# Redesigning a minibinder against toxin RelG

The target is the bacterial toxin RelG: MMYTVKYHKNIVKTLKGISKSDQLFILSWINKNLINTKNPRIYGKSLNGEKKGLWRYRVGNYRIVVNIQDKELIILIIDIGHRKDIYR

The starting minibinder is: NESEEEKIEKKIRLGMLLLKMLKVSEDYYEPNKDFAKFVIEELQEFLRKYPNSDNPAVIAFRKKARKAIKKIAKKYGIEVEEQ

Predicted starting complex, target first:
């Protein structure tokens, strides 16, 4: 079974705030590794504490936070942040 | 420093990637209107930045972008200005 990707509306604001080169880099990584994946957790780490149940990926200088919905086969991208921000 | 040609190539690659990612999401679940709006906005920015280019890749992508904007806007109920 393959997962597909959905985007929280906050992602649009983040993408607009970064360079086209970084947009291309991040979106290319999502396309290669998350869209149609059979194993959404293979490159990620689970988060703890207040973000328990969420997963994150490190993509260059960015972290991508997702909610993996196994029943729906959806990877919901919740946030994309620079590593020097609140997601260190 | 990147040449102007390299910058144009990256913008076209980004536009093509956004179209692919929106299409794939449509195949598996209900479409994401916010992401569809973002895709339209990116395509419209390209059209505004390169209105009268002799570059064959730009000419081809402008045509694809105009068609895609119309199809996406209709599918998602998004109002757009005519190009």

No experiment stands behind the structures or binding outcomes described here; all are computed predictions.

## Lys71Glu

For the Lys71Glu mutant, predicted affinity improves. Position 71 lies on binder helix 3, and neither side chain keeps contact with RelG. Elsewhere, binder Lys20 gains a hydrogen bond to target Asn31, while binder Lys10 and Asp34 let go of target Ser21 and Lys9, respectively. These shifts do not clearly explain the gain. The mutant becomes the parent, the design on which further changes are made.

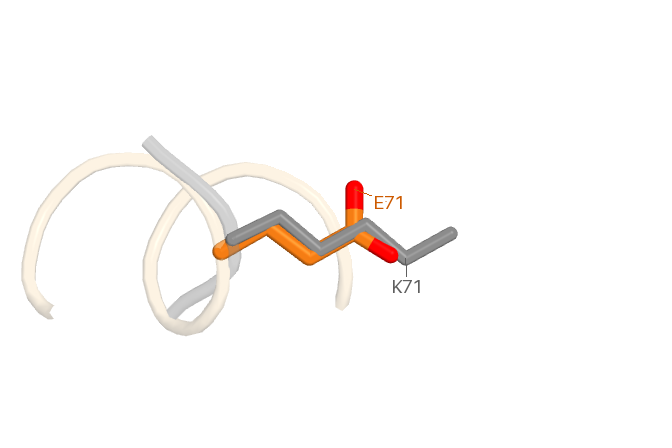
Lys71Glu, with the old side chain gray and the new one orange; target residues, blue in these close-ups, are too distant to appear here. These views use one predicted model apiece and draw its polar contacts as dashes; the discussion ignores those that don't recur across predictions.

## Leu14Pro/Phe38Val/Glu45Asp

If Leu14Pro/Phe38Val/Glu45Asp is applied to the parent, binding is expected to fall sharply. No reliable complex emerges, so only the old contacts can guide us. On helix 1, Leu14 lies against target Lys20, Gln23 and Leu24. On helix 2, Phe38 covers target Val12, Leu15 and Lys16, and Glu45 pairs with target Lys20. Proline probably distorts its helix and the shorter side chains may fall short of their partners, but the effects cannot be separated.

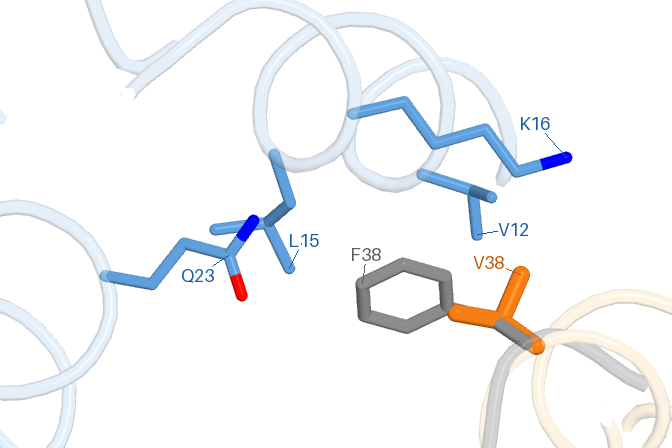
Phe38Val, laid onto the parent's pose, with target Val12, Leu15, Lys16 and Gln23.

## Lys23Gly/Ala57Glu/Glu71Lys

For Lys23Gly/Ala57Glu/Glu71Lys, the computed result is a loss of binding relative to the parent. None of these positions engages RelG before or after, although binder Phe35 loses its contact with target Tyr7. Reversing the helpful change at 71 plausibly contributes, and glycine may loosen helix 1.

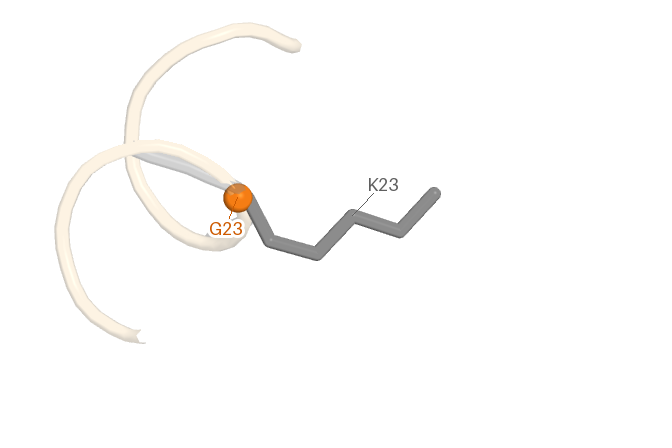
Lys23Gly, with no target residue near enough to draw.

## Lys20Tyr/Ser25Lys/Glu42Gln

On this prediction, Lys20Tyr/Ser25Lys/Glu42Gln would make binding much weaker. In the parent, binder Lys20 rests against target Asn31 and hydrogen-bonds to it, Ser25 grazes target Val5, and Glu42 forms a salt bridge with the target's Lys20. The mutant cannot be placed with confidence. Losing the charge pair and adding bulk to helix 1 are both reasonable suspects.

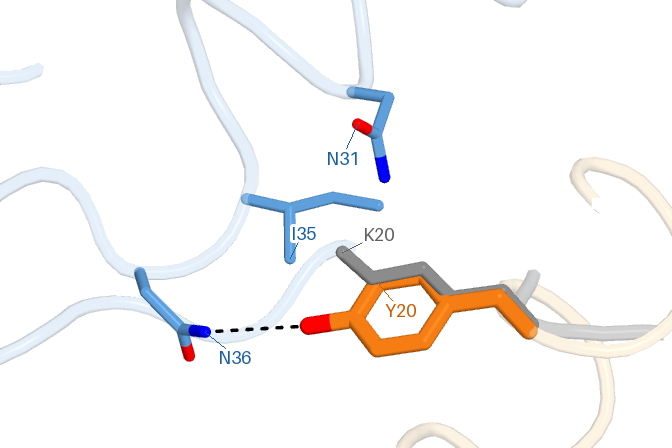
Lys20Tyr, with target Asn31, Ile35 and Asn36.

## Met21Trp

The predicted effect of Met21Trp on binding, judged against the parent, is neutral. Met21 projects from helix 1 into a hydrophobic patch formed by target Tyr7, Leu27 and Ile30. Tryptophan keeps those partners and also reaches target Ile77. Perhaps the cost of fitting the large indole cancels the extra burial. The parent keeps methionine.

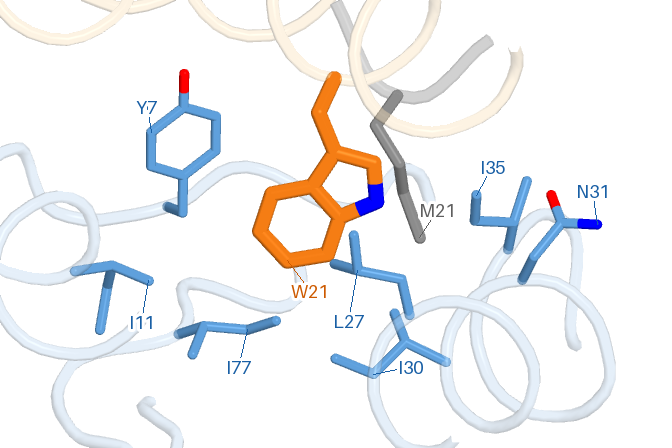
Met21Trp, with target residues including Tyr7, Leu27, Ile30 and Ile77.

## Leu14Phe/Leu18Lys/Val24Leu

In silico, Leu14Phe/Leu18Lys/Val24Leu should lower affinity greatly. The original residues line helix 1: Leu14 meets target Lys20, Gln23 and Leu24, Leu18 meets target Leu27, and Val24 meets target Ile35. The mutant has no trustworthy binding mode. A charge beside target Leu27 looks costly, though crowding by either enlarged side chain could also matter.

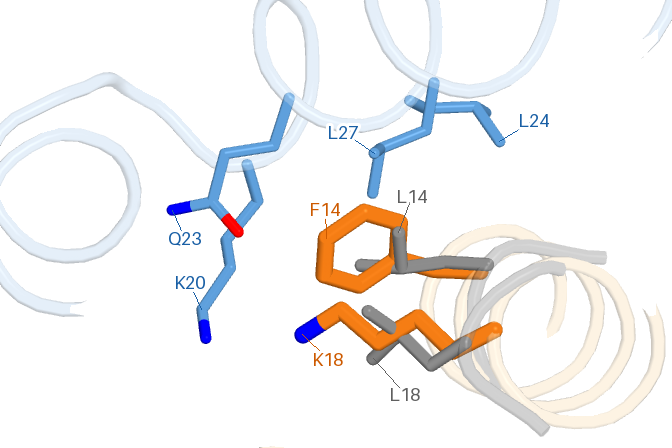
Leu14Phe and Leu18Lys, with target Lys20, Gln23, Leu24 and Leu27.

## Leu17Thr

For the Leu17Thr mutant, modelled affinity declines steeply. Leu17, on helix 1, nestles against Leu27, Ser28 and Asn31 of a target helix, and with threonine the complex is no longer well defined. Threonine is shorter, more polar and branched at its beta carbon, so it probably both fills this space poorly and supports the binder's helix less well.

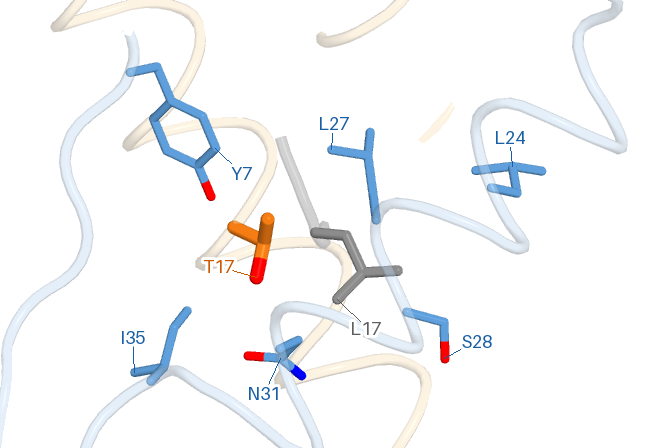
Leu17Thr, with target residues including Leu24, Leu27, Ser28 and Asn31.

## Leu17Asp

If Leu17Asp is made instead, predicted binding again drops far below the parent's. No convincing complex is found. Aspartate would bring a carboxylate to where leucine covers target Leu27, and the likely penalty is stripping water from a charge while giving up nonpolar contact.

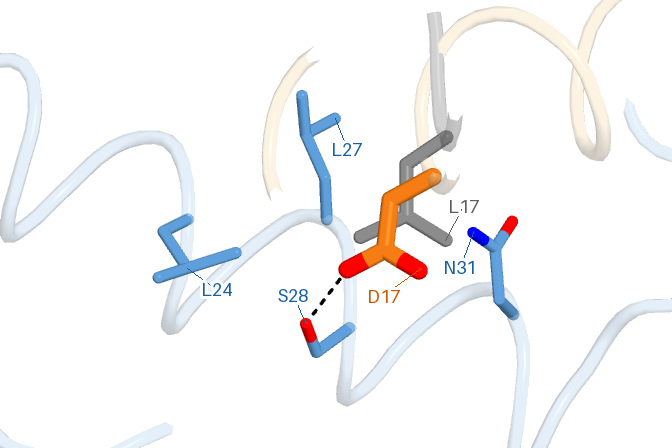
Leu17Asp, with target Leu24, Leu27, Ser28 and Asn31.

## Met21Gln/Val24His/Asn55Ser

With Met21Gln/Val24His/Asn55Ser, the result is a loss in predicted binding relative to the parent. Gln21 trades methionine's hydrophobic partners for contact with target Ile35 and hydrogen bonds to target Tyr7 and the backbone of target Leu27. His24 retains valine's contact with Ile35 and adds a hydrogen bond to target Thr4. Binder position 55, in a loop, stays out of the interface. The new hydrogen bonds may not repay the lost nonpolar burial, although no single change is isolated.

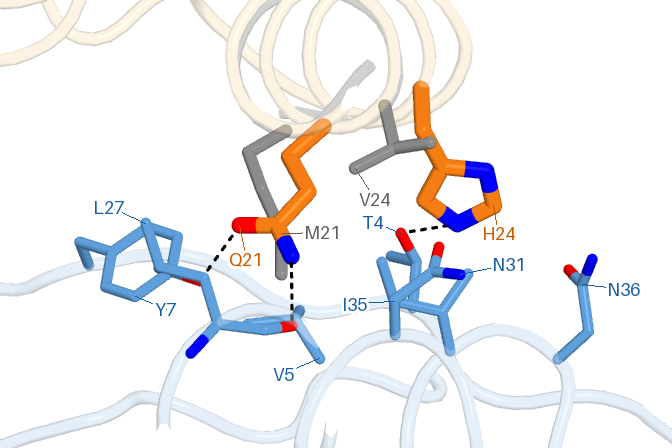
Met21Gln and Val24His, with target residues including Thr4, Tyr7, Leu27 and Ile35.

## Arg13Glu

By this calculation, Arg13Glu would make binding weaker. Both side chains lean from helix 1 onto target Leu24, so the contacts do not explain the loss. The charge reversal may be unfavorable here, or arginine's longer aliphatic stem may cover the leucine better.

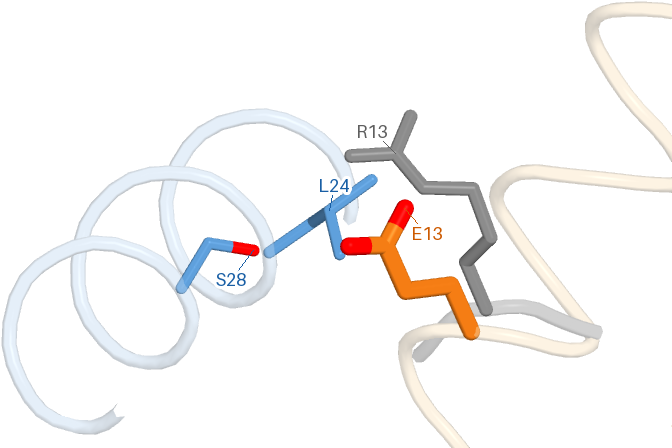
Arg13Glu, with target Leu24 and Ser28.

## Met21Phe

The effect of Met21Phe on computed binding is a large improvement over the parent. Phenylalanine keeps methionine's contacts with target Leu27 and Ile30 and exchanges target Tyr7 for Ile35. A rigid, wholly nonpolar ring seems to suit this aliphatic patch. Since tryptophan brings no predicted gain, fit probably matters more than size or aromaticity alone. Phe21 joins Glu71 in the new parent.

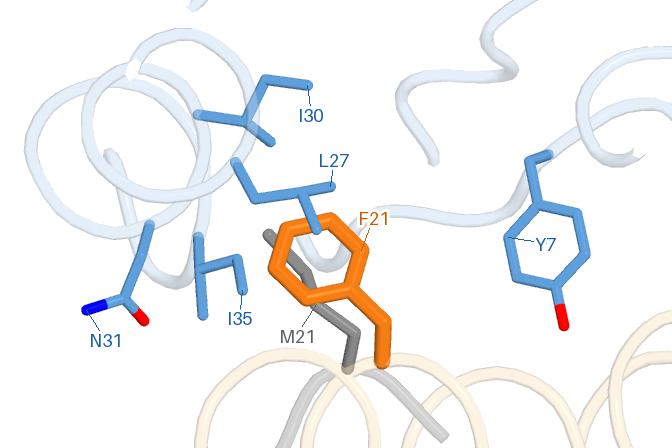
Met21Phe, with target Tyr7, Leu27, Ile30, Asn31 and Ile35.

## Lys49Thr

In silico, Lys49Thr should leave affinity about where it is. Neither residue at this helix 2 position has a lasting contact with RelG, which fits the flat result. The change is not kept.

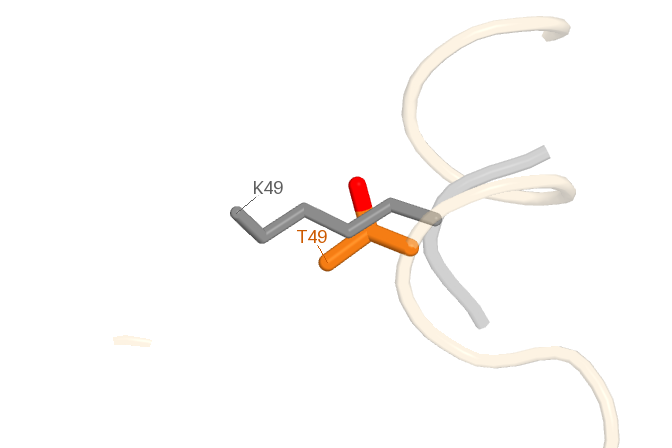
Lys49Thr, with no target residue within drawing range.

## Leu17Val

For the Leu17Val mutant, predicted affinity declines. Valine still touches target Leu27 and picks up Leu24, but gives up Ser28 and Asn31. Its neighbors adjust: binder Lys20 loses its hydrogen bond to target Asn31, Phe21 shifts from target Ile35 to Tyr7, Val24 picks up Ile35, and Phe38 loses target Val12. The loss is milder than those of threonine and aspartate, albeit on a different parent. Together they suggest that position 17 needs both leucine's nonpolar character and its reach.

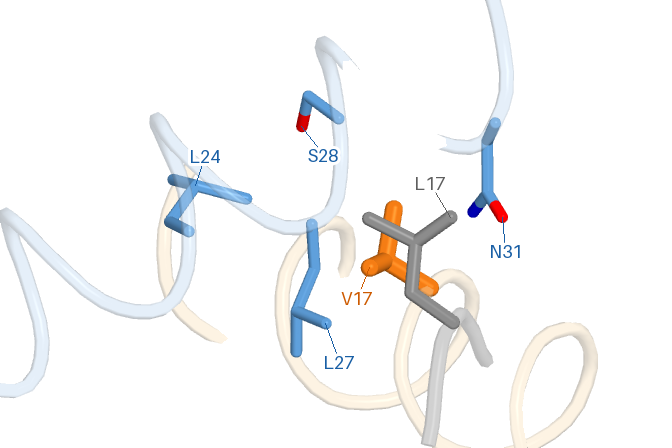
Leu17Val, with target Leu24, Leu27, Ser28 and Asn31.

## Ala57Arg/Val58Ala/Ala60Glu

If Ala57Arg/Val58Ala/Ala60Glu is applied, binding is expected to stay roughly flat. All three positions belong to helix 3 and form no persistent contact with the target in either version. The parent is retained.

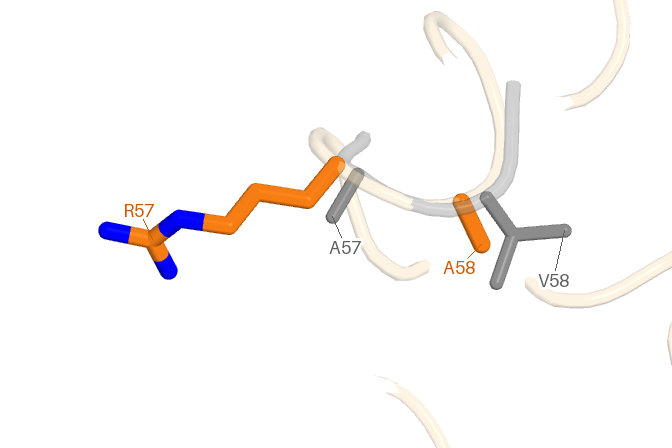
Ala57Arg and Val58Ala, with no target residue close enough to show.

## Leu14Glu

For Leu14Glu, the modelled result is a large loss of binding relative to the parent. Leu14 sits among target Lys20, Gln23 and Leu24, and the mutant has no dependable placement on RelG. Although glutamate might seem a partner for that lysine, the site probably presents the nonpolar stems of the lysine and glutamine alongside Leu24, a poor setting for a carboxylate.

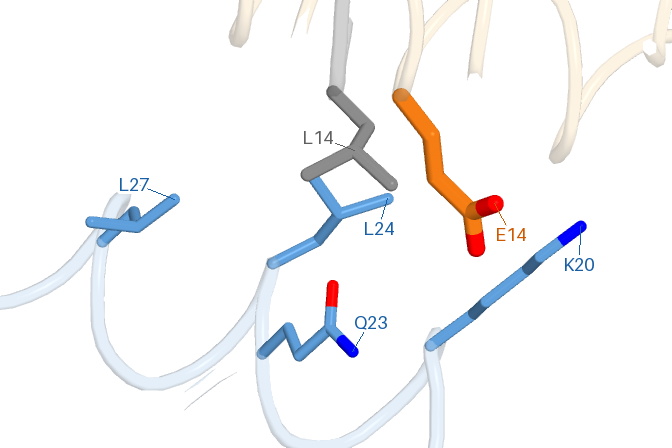
Leu14Glu, with target Lys20, Gln23, Leu24 and Leu27.

## Glu9Lys/Glu42Asp/Ala60Glu

On this prediction, Glu9Lys/Glu42Asp/Ala60Glu would make binding stronger. On helix 2, Asp42 preserves the salt bridge to target Lys20, though it no longer lies along that side chain as glutamate does. Binder positions 9 and 60, on helices 1 and 3, remain outside the interface. Elsewhere, binder Ser25 gains a hydrogen bond to target Tyr7, and binder Tyr28 loses one to target Gln69. The contacts do not single out a cause, and all three changes are carried forward.

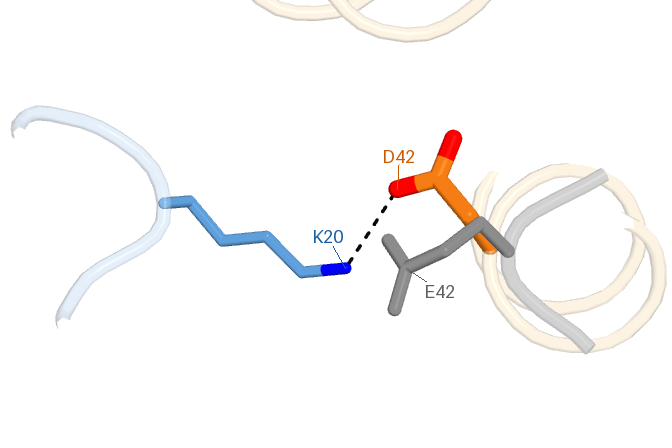
Glu42Asp, with target Lys20.

## The final design: Glu9Lys/Met21Phe/Glu42Asp/Ala60Glu/Lys71Glu

This last mutant is the best of the run, with a confidently modelled interface and far better predicted binding than the start.

Its sequence is: NESEEEKIKKKIRLGMLLLKFLKVSEDYYEPNKDFAKFVIEDLQEFLRKYPNSDNPAVIEFRKKARKAIKEIAKKYGIEVEEQ

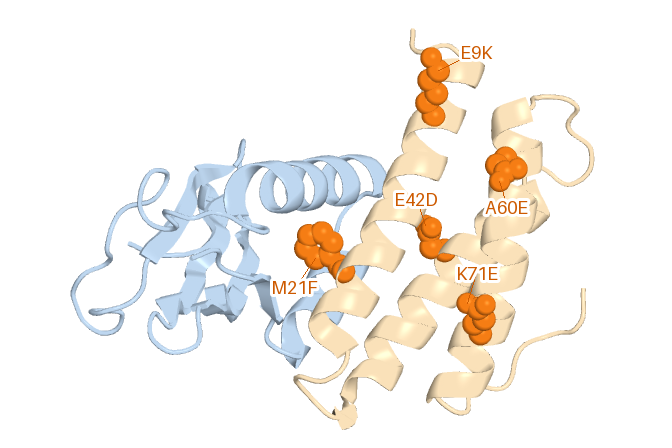
The whole final complex, with RelG pale blue, the binder pale orange and the side chains that differ from the start as orange spheres.

## What RelG wants from a binder

The predictions favor a hydrophobic stripe on helix 1, laid along the target helix that runs from Lys20 to Asn31. Binder positions 14 and 17 do best with leucine, and Leu18, changed only in combination, adds cover for target Leu27. At position 21, phenylalanine is the best residue tried, meeting target Leu27, Ile30 and Ile35.

Around this core, arginine is preferred to glutamate at binder position 13. The other supporting roles are read from the model without isolated tests. Binder Lys20 and Ser25 hydrogen-bond to target Asn31 and Tyr7, respectively. Binder Phe35 and Phe38 spread over target Tyr7, Val12, Leu15 and Lys16, while the binder's loop residues Tyr28 and Tyr29 reach target Lys6, His8 and Leu76. Acidic side chains at binder positions 42 and 45 pair with target Lys20.

The predictions argue against charge within the hydrophobic stripe, shorter side chains at 17 and, less certainly, helix-breaking residues in helix 1 or trading nonpolar contact for hydrogen bonds at 21. Changes away from the interface can shift predicted binding too, but the contacts offer no rule for choosing them.